Q: The target is a DUF2383 domain-containing protein from Gammaproteobacteria: MSTVQSGHAIRELNQIIGIARDGHDIYARAVADDGTQDPQLNALMMRMAAAKMQVIDGVTRLVRDAGGQPARHRTLAGSLRGGFGRLGTVLGDAGIQYASESQAAEARLVRALEVAARDGALTAHARRTLNGMLLETRLGWDDMRQEVDDLRGRDA

The starting minibinder is: MSKKKKKKAKKKVEKEIKRARRLLKRKLSVKEIREIRRQLAKDFVTIFDSEVFEPVYKEFKKFRRKASSNPEEAKKALREFIKSLEEIFKEAFK

Modelled complex:
Amino acid sequence: MSTVQSGHAIRELNQIIGIARDGHDIYARAVADDGTQDPQLNALMMRMAAAKMQVIDGVTRLVRDAGGQPARHRTLAGSLRGGFGRLGTVLGDAGIQYASESQAAEARLVRALEVAARDGALTAHARRTLNGMLLETRLGWDDMRQEVDDLRGRDA
Amino acid sequence: MSKKKKKKAKKKVEKEIKRARRLLKRKLSVKEIREIRRQLAKDFVTIFDSEVFEPVYKEFKKFRRKASSNPEEAKKALREFIKSLEEIFKEAFK
């Protein structure tokens, strides 16, 4: 028997999906644009994209379990407009631009996960699932920042 | 958290710590030690809801930075991490 949750809870979960899609698209575009020019940066972007897909898939299941319709689109069409294109193909420039744009998206995701993990309108199962995603998101972002710093040190 | 939920969470935490300590008696690669640490941190934050998230996250980061390619040093760091989790656990039930 599925538990029907409030429209607020479904909207909150769908906001997480949208934010995670925004982050995924940053990393996926970076892979598409610069994938053959810096293999270490490309591998990092691929791992980050996969991590965002895990959040999207997991929260999609939570929305469906709650009886809602999962969000299918990112939150803002223009937010990924510039991406990293060819502008940041030099490792230092690319690393700075990816770190800057992705930091905002990851911070938004962390905040949305924190709010939802504390929201009494969600089931305990949903909140615990979101706490696990929150931990993985914060650790994954920490890893990305460290690897970008390491790449910058290599080129300094 | 209700008294019944706290008792159930306490049992789960104690079980996971005991299991981690048993695994530390085995020969482990550095990769396996890192996986045990990550899974233990994830178990804690999912068992306790949001109560322990920040201290567990901060301790995980501290001990990840102590990571070593030497398995014996990695085991030592994991033992220290487990002690830190036990202190976080004691504070959560104070």

A: All structures and effects on binding here are computed estimates, untested by experiment.

Q: Briefly: the binder swaps Ala41Leu+Phe53Leu, and binding?

A: They greatly impair it, by prediction. Ala41, in the binder's second helix, only grazes the target's Leu135, while Phe53, in the third, rests against target Leu134, Leu135 and Arg138. The variant has no reliable placement, so its contacts cannot show which swap matters. The starting design remains the incumbent.

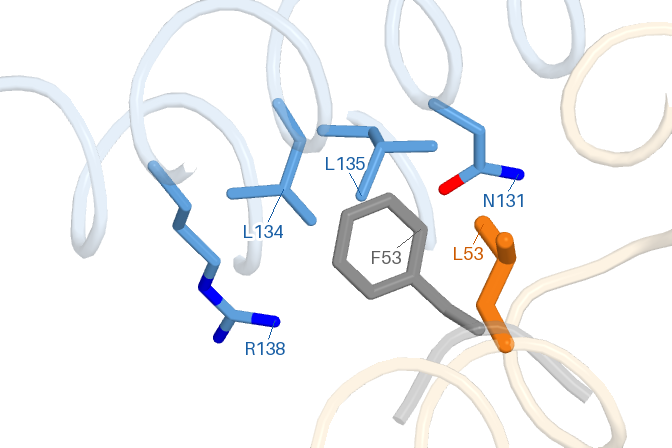
Phe53Leu near target Leu134, Leu135 and Arg138, with the old side chain gray, the new one orange and target residues blue. Only one of the repeated predictions is pictured each time, with dashes for its possible hydrogen bonds; the text goes by what most predictions agree on, which may be fewer bonds.

Q: What is your best estimate for Arg38Asp+Glu54Pro: is binding strengthened, weakened or preserved?

A: Weakened sharply, by this estimate, with no dependable complex. Binder Arg38 forms salt bridges with target Glu136 and Asp143, and binder Glu54 with target Arg138. Aspartate may be repelled by those acids, and proline could distort the third helix.

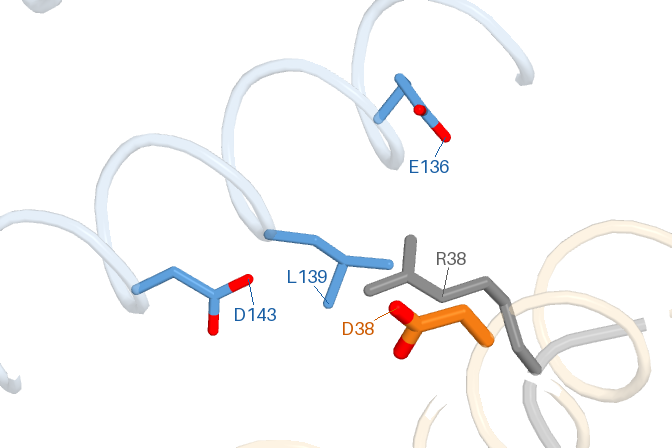
Arg38Asp beside target Glu136, Leu139 and Asp143.

Q: True or false: Val45Ala+Phe60Lys would cost the binder some binding.

A: True, the predicted loss is large, and the docking becomes uncertain. Binder Val45 and Phe60 cover target Leu135 and Leu139, respectively. Alanine offers less nonpolar surface and lysine brings charge near a leucine, so either could contribute.

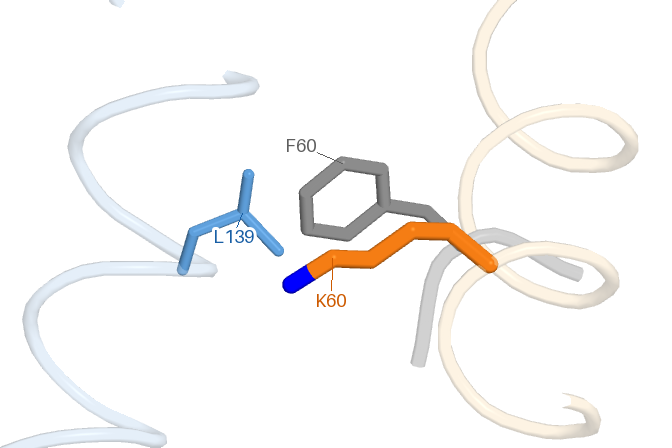
Phe60Lys near target Leu139, with the variant laid onto the earlier design's pose.

Q: Briefly: Arg38Glu+Tyr57Trp?

A: Little predicted effect, and the incumbent stays. Binder residue 38 gives up its salt bridges and leans on target Leu139. Trp57 keeps the tyrosine's contacts with target Leu135, Arg138 and Leu139, but not its hydrogen bond to Asp142. Binder Thr46 gains a backbone hydrogen bond to target Arg128. The lost polar contacts therefore seem replaceable in this combination.

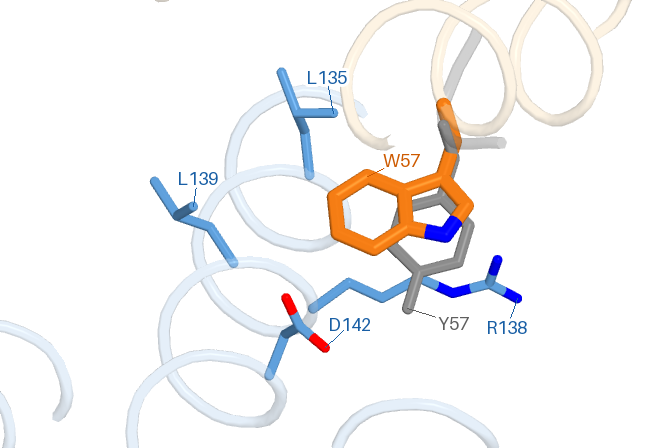
Tyr57Trp among target Leu135, Arg138, Leu139 and Asp142.

Q: Would you expect Val45Ile+Lys61Ser to strengthen, weaken or preserve binding?

A: Weaken it greatly, by this estimate, and no convincing arrangement emerges. Isoleucine adds bulk where binder Val45 meets target Leu135, perhaps crowding it. Serine cannot reproduce the salt bridge from binder Lys61 to target Asp142.

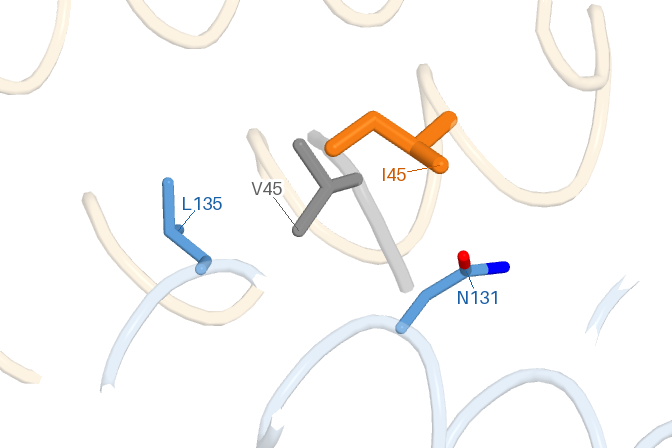
Val45Ile beside target Asn131 and Leu135.

Q: True or false: Val45Ala+Arg64Lys would cost some binding.

A: True, a large loss is predicted, without a trustworthy complex. Binder Arg64 pairs with target Asp142 and Asp143; lysine keeps the charge but lacks the broad group suited to spanning both. Val45Ala features in another steep decline, which suggests valine's fit against target Leu135 matters, though it is not tested alone.

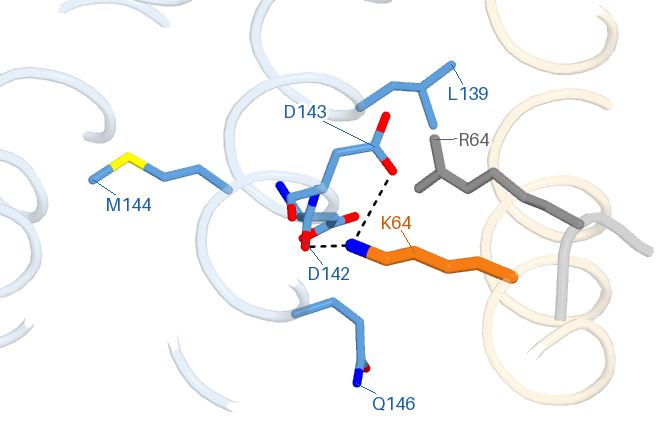
Arg64Lys near target Asp142, Asp143 and Gln146.

Q: Briefly: Arg38Lys+Thr46Val?

A: It impairs predicted binding, though less severely. Binder Lys38 keeps the salt bridge to target Glu136 but loses Asp143. Val46 hardly reaches target Arg128, where threonine sat snugly, and Asp49, in the binder's loop, loses its backbone hydrogen bond to target Asn131. These small losses may add up.

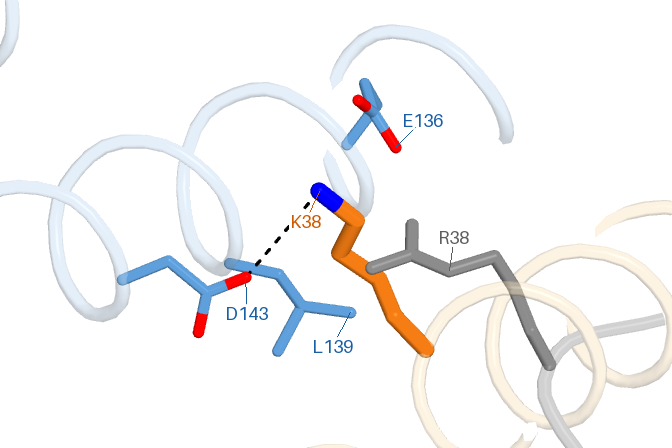
Arg38Lys beside target Glu136, Leu139 and Asp143.

Q: What is your best estimate for Phe53Leu+Lys61Arg?

A: Binding weakens greatly, by this estimate. Leucine is smaller than the binder ring lying against target Leu134, Leu135 and Arg138, while arginine could in principle keep Lys61's salt bridge to target Asp142. With no reliable placement, the contacts leave the drop unexplained.

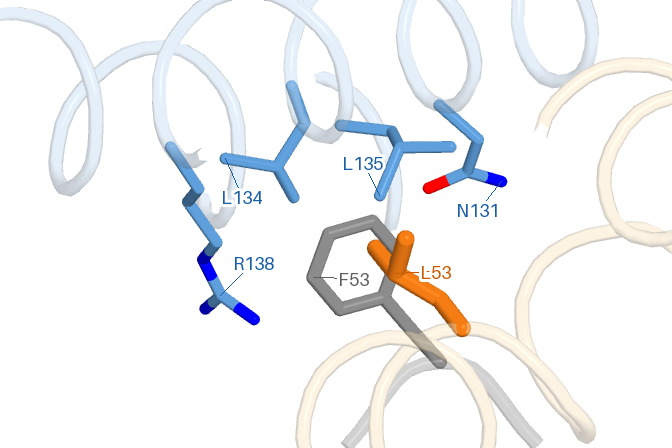
Phe53Leu near target Asn131, Leu134, Leu135 and Arg138.

Q: True or false: Lys42Glu+Tyr57Lys would cost some binding.

A: True, much is lost in the prediction, which settles on no clear pose. Binder Lys42 lies at the edge of contact with target Glu136, where glutamate might be repelled. Lysine at binder position 57 removes the ring covering target Leu135 and Leu139, a feature the tolerated tryptophan preserves.

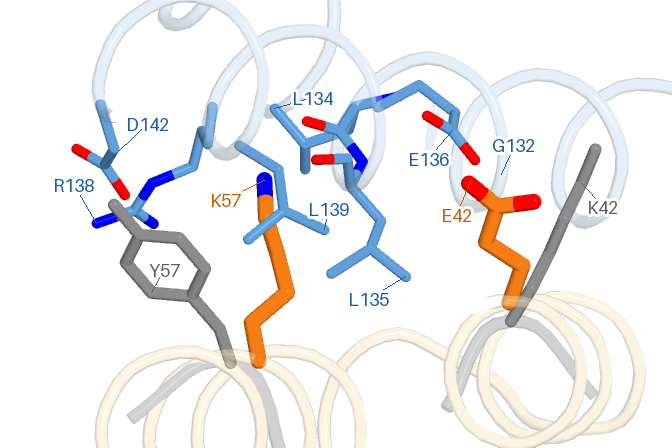
Tyr57Lys and Lys42Glu near target Leu135, Glu136, Arg138 and Leu139, with the variant laid onto the earlier design's pose.

Q: Briefly: Glu54Arg+Phe60Leu?

A: No real predicted change, although the binder shifts. Its residue 54 leaves the salt bridge with target Arg138 and lies against target Arg118, despite their like charges. Leu60 touches target Leu135 as well as Leu139. Binder Arg34 gains a salt bridge to target Asp143, while binder Asp49 loses its links to target Arg127 and Asn131. Gains and losses seem to balance, and the starting design is still the incumbent.

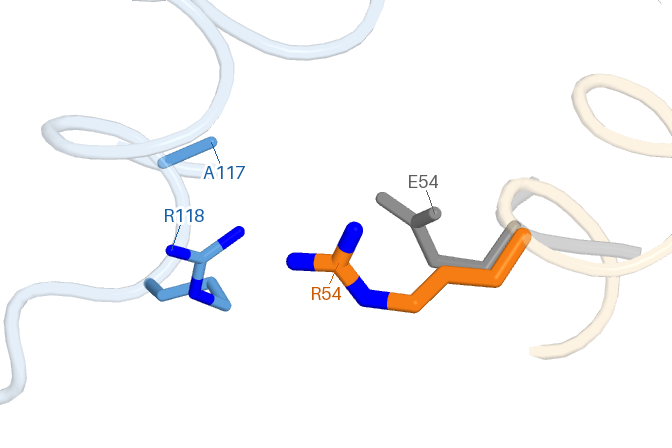
Glu54Arg near target Ala117 and Arg118, with the old binder laid onto the new pose.

Q: Would you estimate that Lys31Leu+Phe60Gly strengthens, weakens or preserves binding?

A: It strengthens it greatly, by this estimate, and becomes the incumbent. Lys31, in the binder's second helix, has no lasting target contact, whereas leucine nestles against target Ala43 and Leu44. Gly60 keeps only faint contact with target Leu139. Binder Glu32 and Arg37 gain salt bridges to target Arg47 and Asp143, respectively, while binder Arg38 loses target Glu136 and binder Asp49 loses target Arg127. The new nonpolar contact may anchor the helix, and removing the ring may let the binder resettle, but neither swap is isolated.

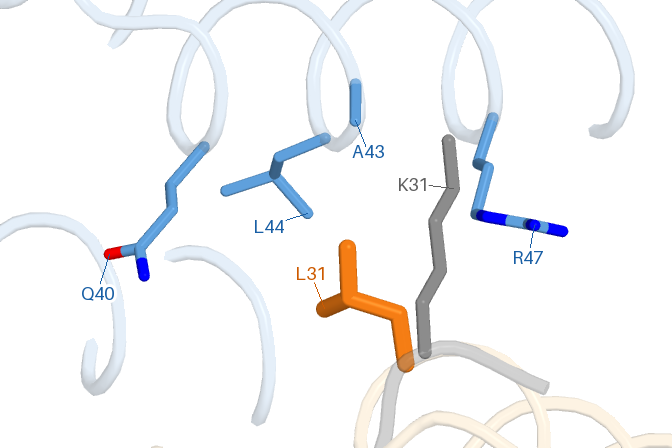
Lys31Leu near target Ala43, Leu44 and Arg47, with the old binder laid onto the new pose.

Q: True or false: Glu32Ala+Val45Ser would cost this new incumbent some binding.

A: True, the computed loss is large. Binder Ala32 cannot keep the salt bridge to target Arg47. Binder Val45 touches target Asn131, Gly132 and Leu135, but the smaller, polar serine retains only Leu135. Binder Leu31 also slips off target Ala43, suggesting a looser fit along the second helix.

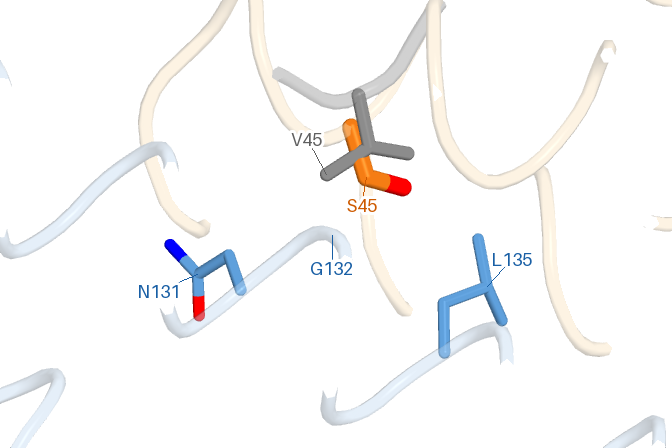
Val45Ser beside target Asn131, Gly132 and Leu135.

Q: Briefly: Leu31Tyr+Phe53Trp?

A: It greatly impairs predicted binding, leaving no credible docking. Binder Leu31 fits against target Ala43 and Leu44, and binder Phe53 against target Leu134 and Leu135. Both replacements are larger, so crowding at either site is plausible.

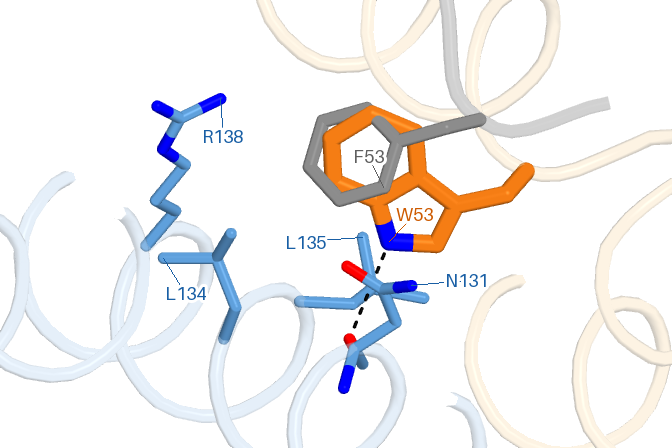
Phe53Trp near target Leu134, Leu135 and Arg138.

Q: What is your best estimate for Ala41Gln+Val56Ala?

A: Binding weakens sharply, by this estimate, and the placement becomes unreliable. In the incumbent, binder Ala41 and Val56 both touch target Leu135, from different helices. Glutamine brings a longer, polar side chain there, while alanine withdraws nonpolar surface. Either might spoil the fit around that leucine.

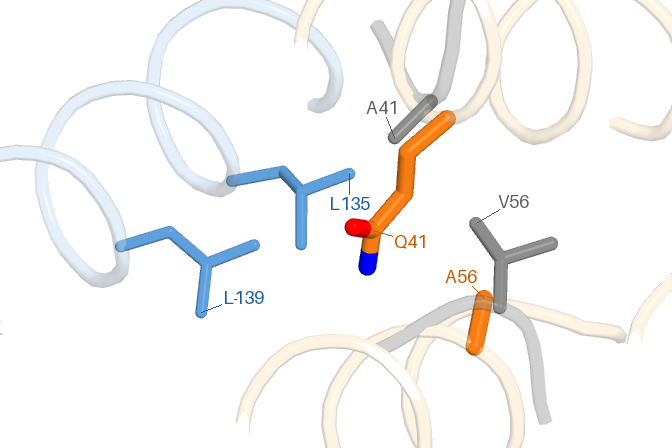
Ala41Gln and Val56Ala near target Leu135 and Leu139.

Q: True or false: Arg38Glu+Val56Ile would cost some binding.

A: True, a large loss is predicted, and the binder shifts. Its Arg38 lies against target Leu139 and Gly140 and pairs with Asp143, whereas glutamate ends up beside the like-charged target Glu136. Binder Ile56 only brushes target Leu135, and salt bridges to target Arg47 and Asp143 from binder Glu32 and Arg37 disappear. Repulsion may contribute, but Arg38Glu is tolerated in the earlier pairing, so the partner swap or the changed background probably matters.

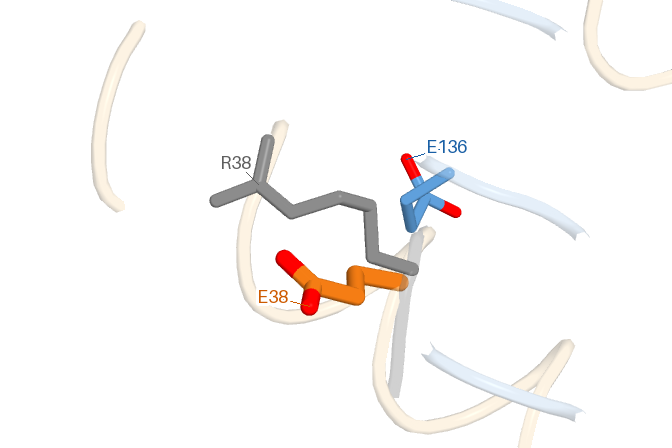
Arg38Glu beside target Glu136, with the old binder laid onto the new pose.

Q: Briefly: Arg38Ile+Phe53Leu?

A: It improves predicted binding and becomes the incumbent. Binder Ile38 gives up the salt bridge to target Asp143 and rests against Glu136 and Leu139, which may suit a compact nonpolar side chain. Leu53 keeps target Leu134 and trades Leu135 for Asn131. Binder Asp49 and Glu54 regain salt bridges to target Arg127 and Arg138, though binder Glu32 loses target Arg47. Phe53Leu also appears in earlier steep declines, so its effect seems to depend on the accompanying changes.

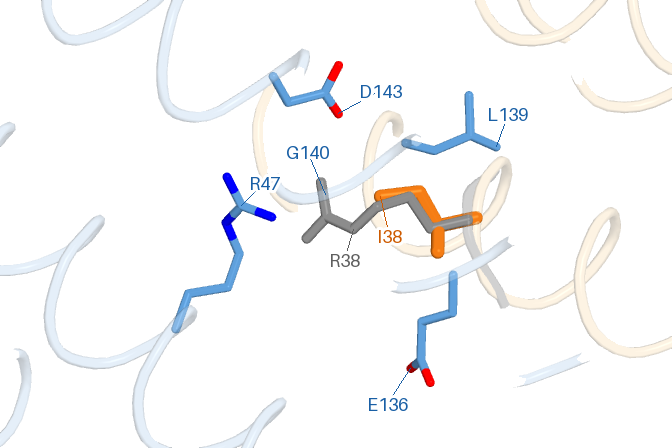
Arg38Ile among target Glu136, Leu139, Gly140 and Asp143.

Q: Which design is best overall?

A: This last incumbent, carrying Lys31Leu+Arg38Ile+Phe53Leu+Phe60Gly. Its predicted binding is far better than the start's, and its interface is modelled with confidence: MSKKKKKKAKKKVEKEIKRARRLLKRKLSVLEIREIRIQLAKDFVTIFDSEVLEPVYKEGKKFRRKASSNPEEAKKALREFIKSLEEIFKEAFK

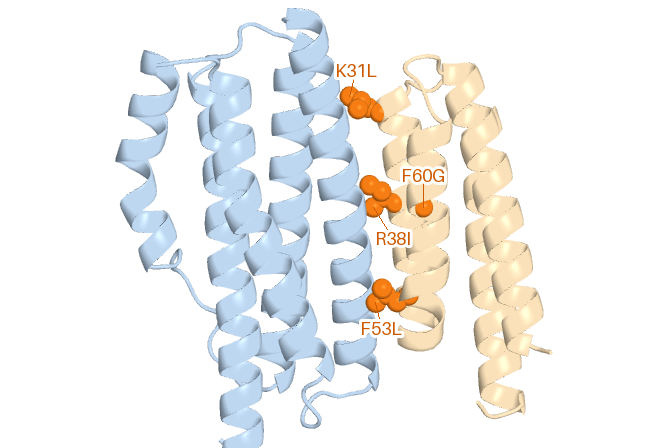
The whole final complex, with the target pale blue, the binder pale orange and side chains that differ from the start as orange spheres.

Q: What does this target want from a binder?

A: The predictions favor a close nonpolar fit along the target helix bearing Leu134, Leu135 and Leu139. Binder Ala41, Val45 and Val56 surround Leu135 with small side chains, Ile38 and Leu53 add medium-sized ones on either side, and Tyr57 lays a ring across Leu135 and Leu139 while hydrogen bonding to Asp142. Leu31 and Gly60 are favored as a pair, although Leu31 is not among the final model's main contacts.

Around that core, the predictions favor complementary charges. Binder Arg34, Arg37, Lys42 and Arg64 meet target Glu147, Asp143, Glu136 and Asp142, respectively, while binder Glu35, Asp49 and Glu54 meet target Arg47, Arg127 and Arg138. Binder Thr46 and Asp49 add hydrogen bonds to target Arg128 and Asn131. Some salt bridges come and go even as designs improve, so they seem more negotiable than the core.

The predictions argue against resizing binder positions 41, 45 and 56, putting lysine at 57 or 60, enlarging 31 and 53 together, or introducing helix-breaking proline at 54. Because every trial pairs its swaps, each warning about a single position remains an inference.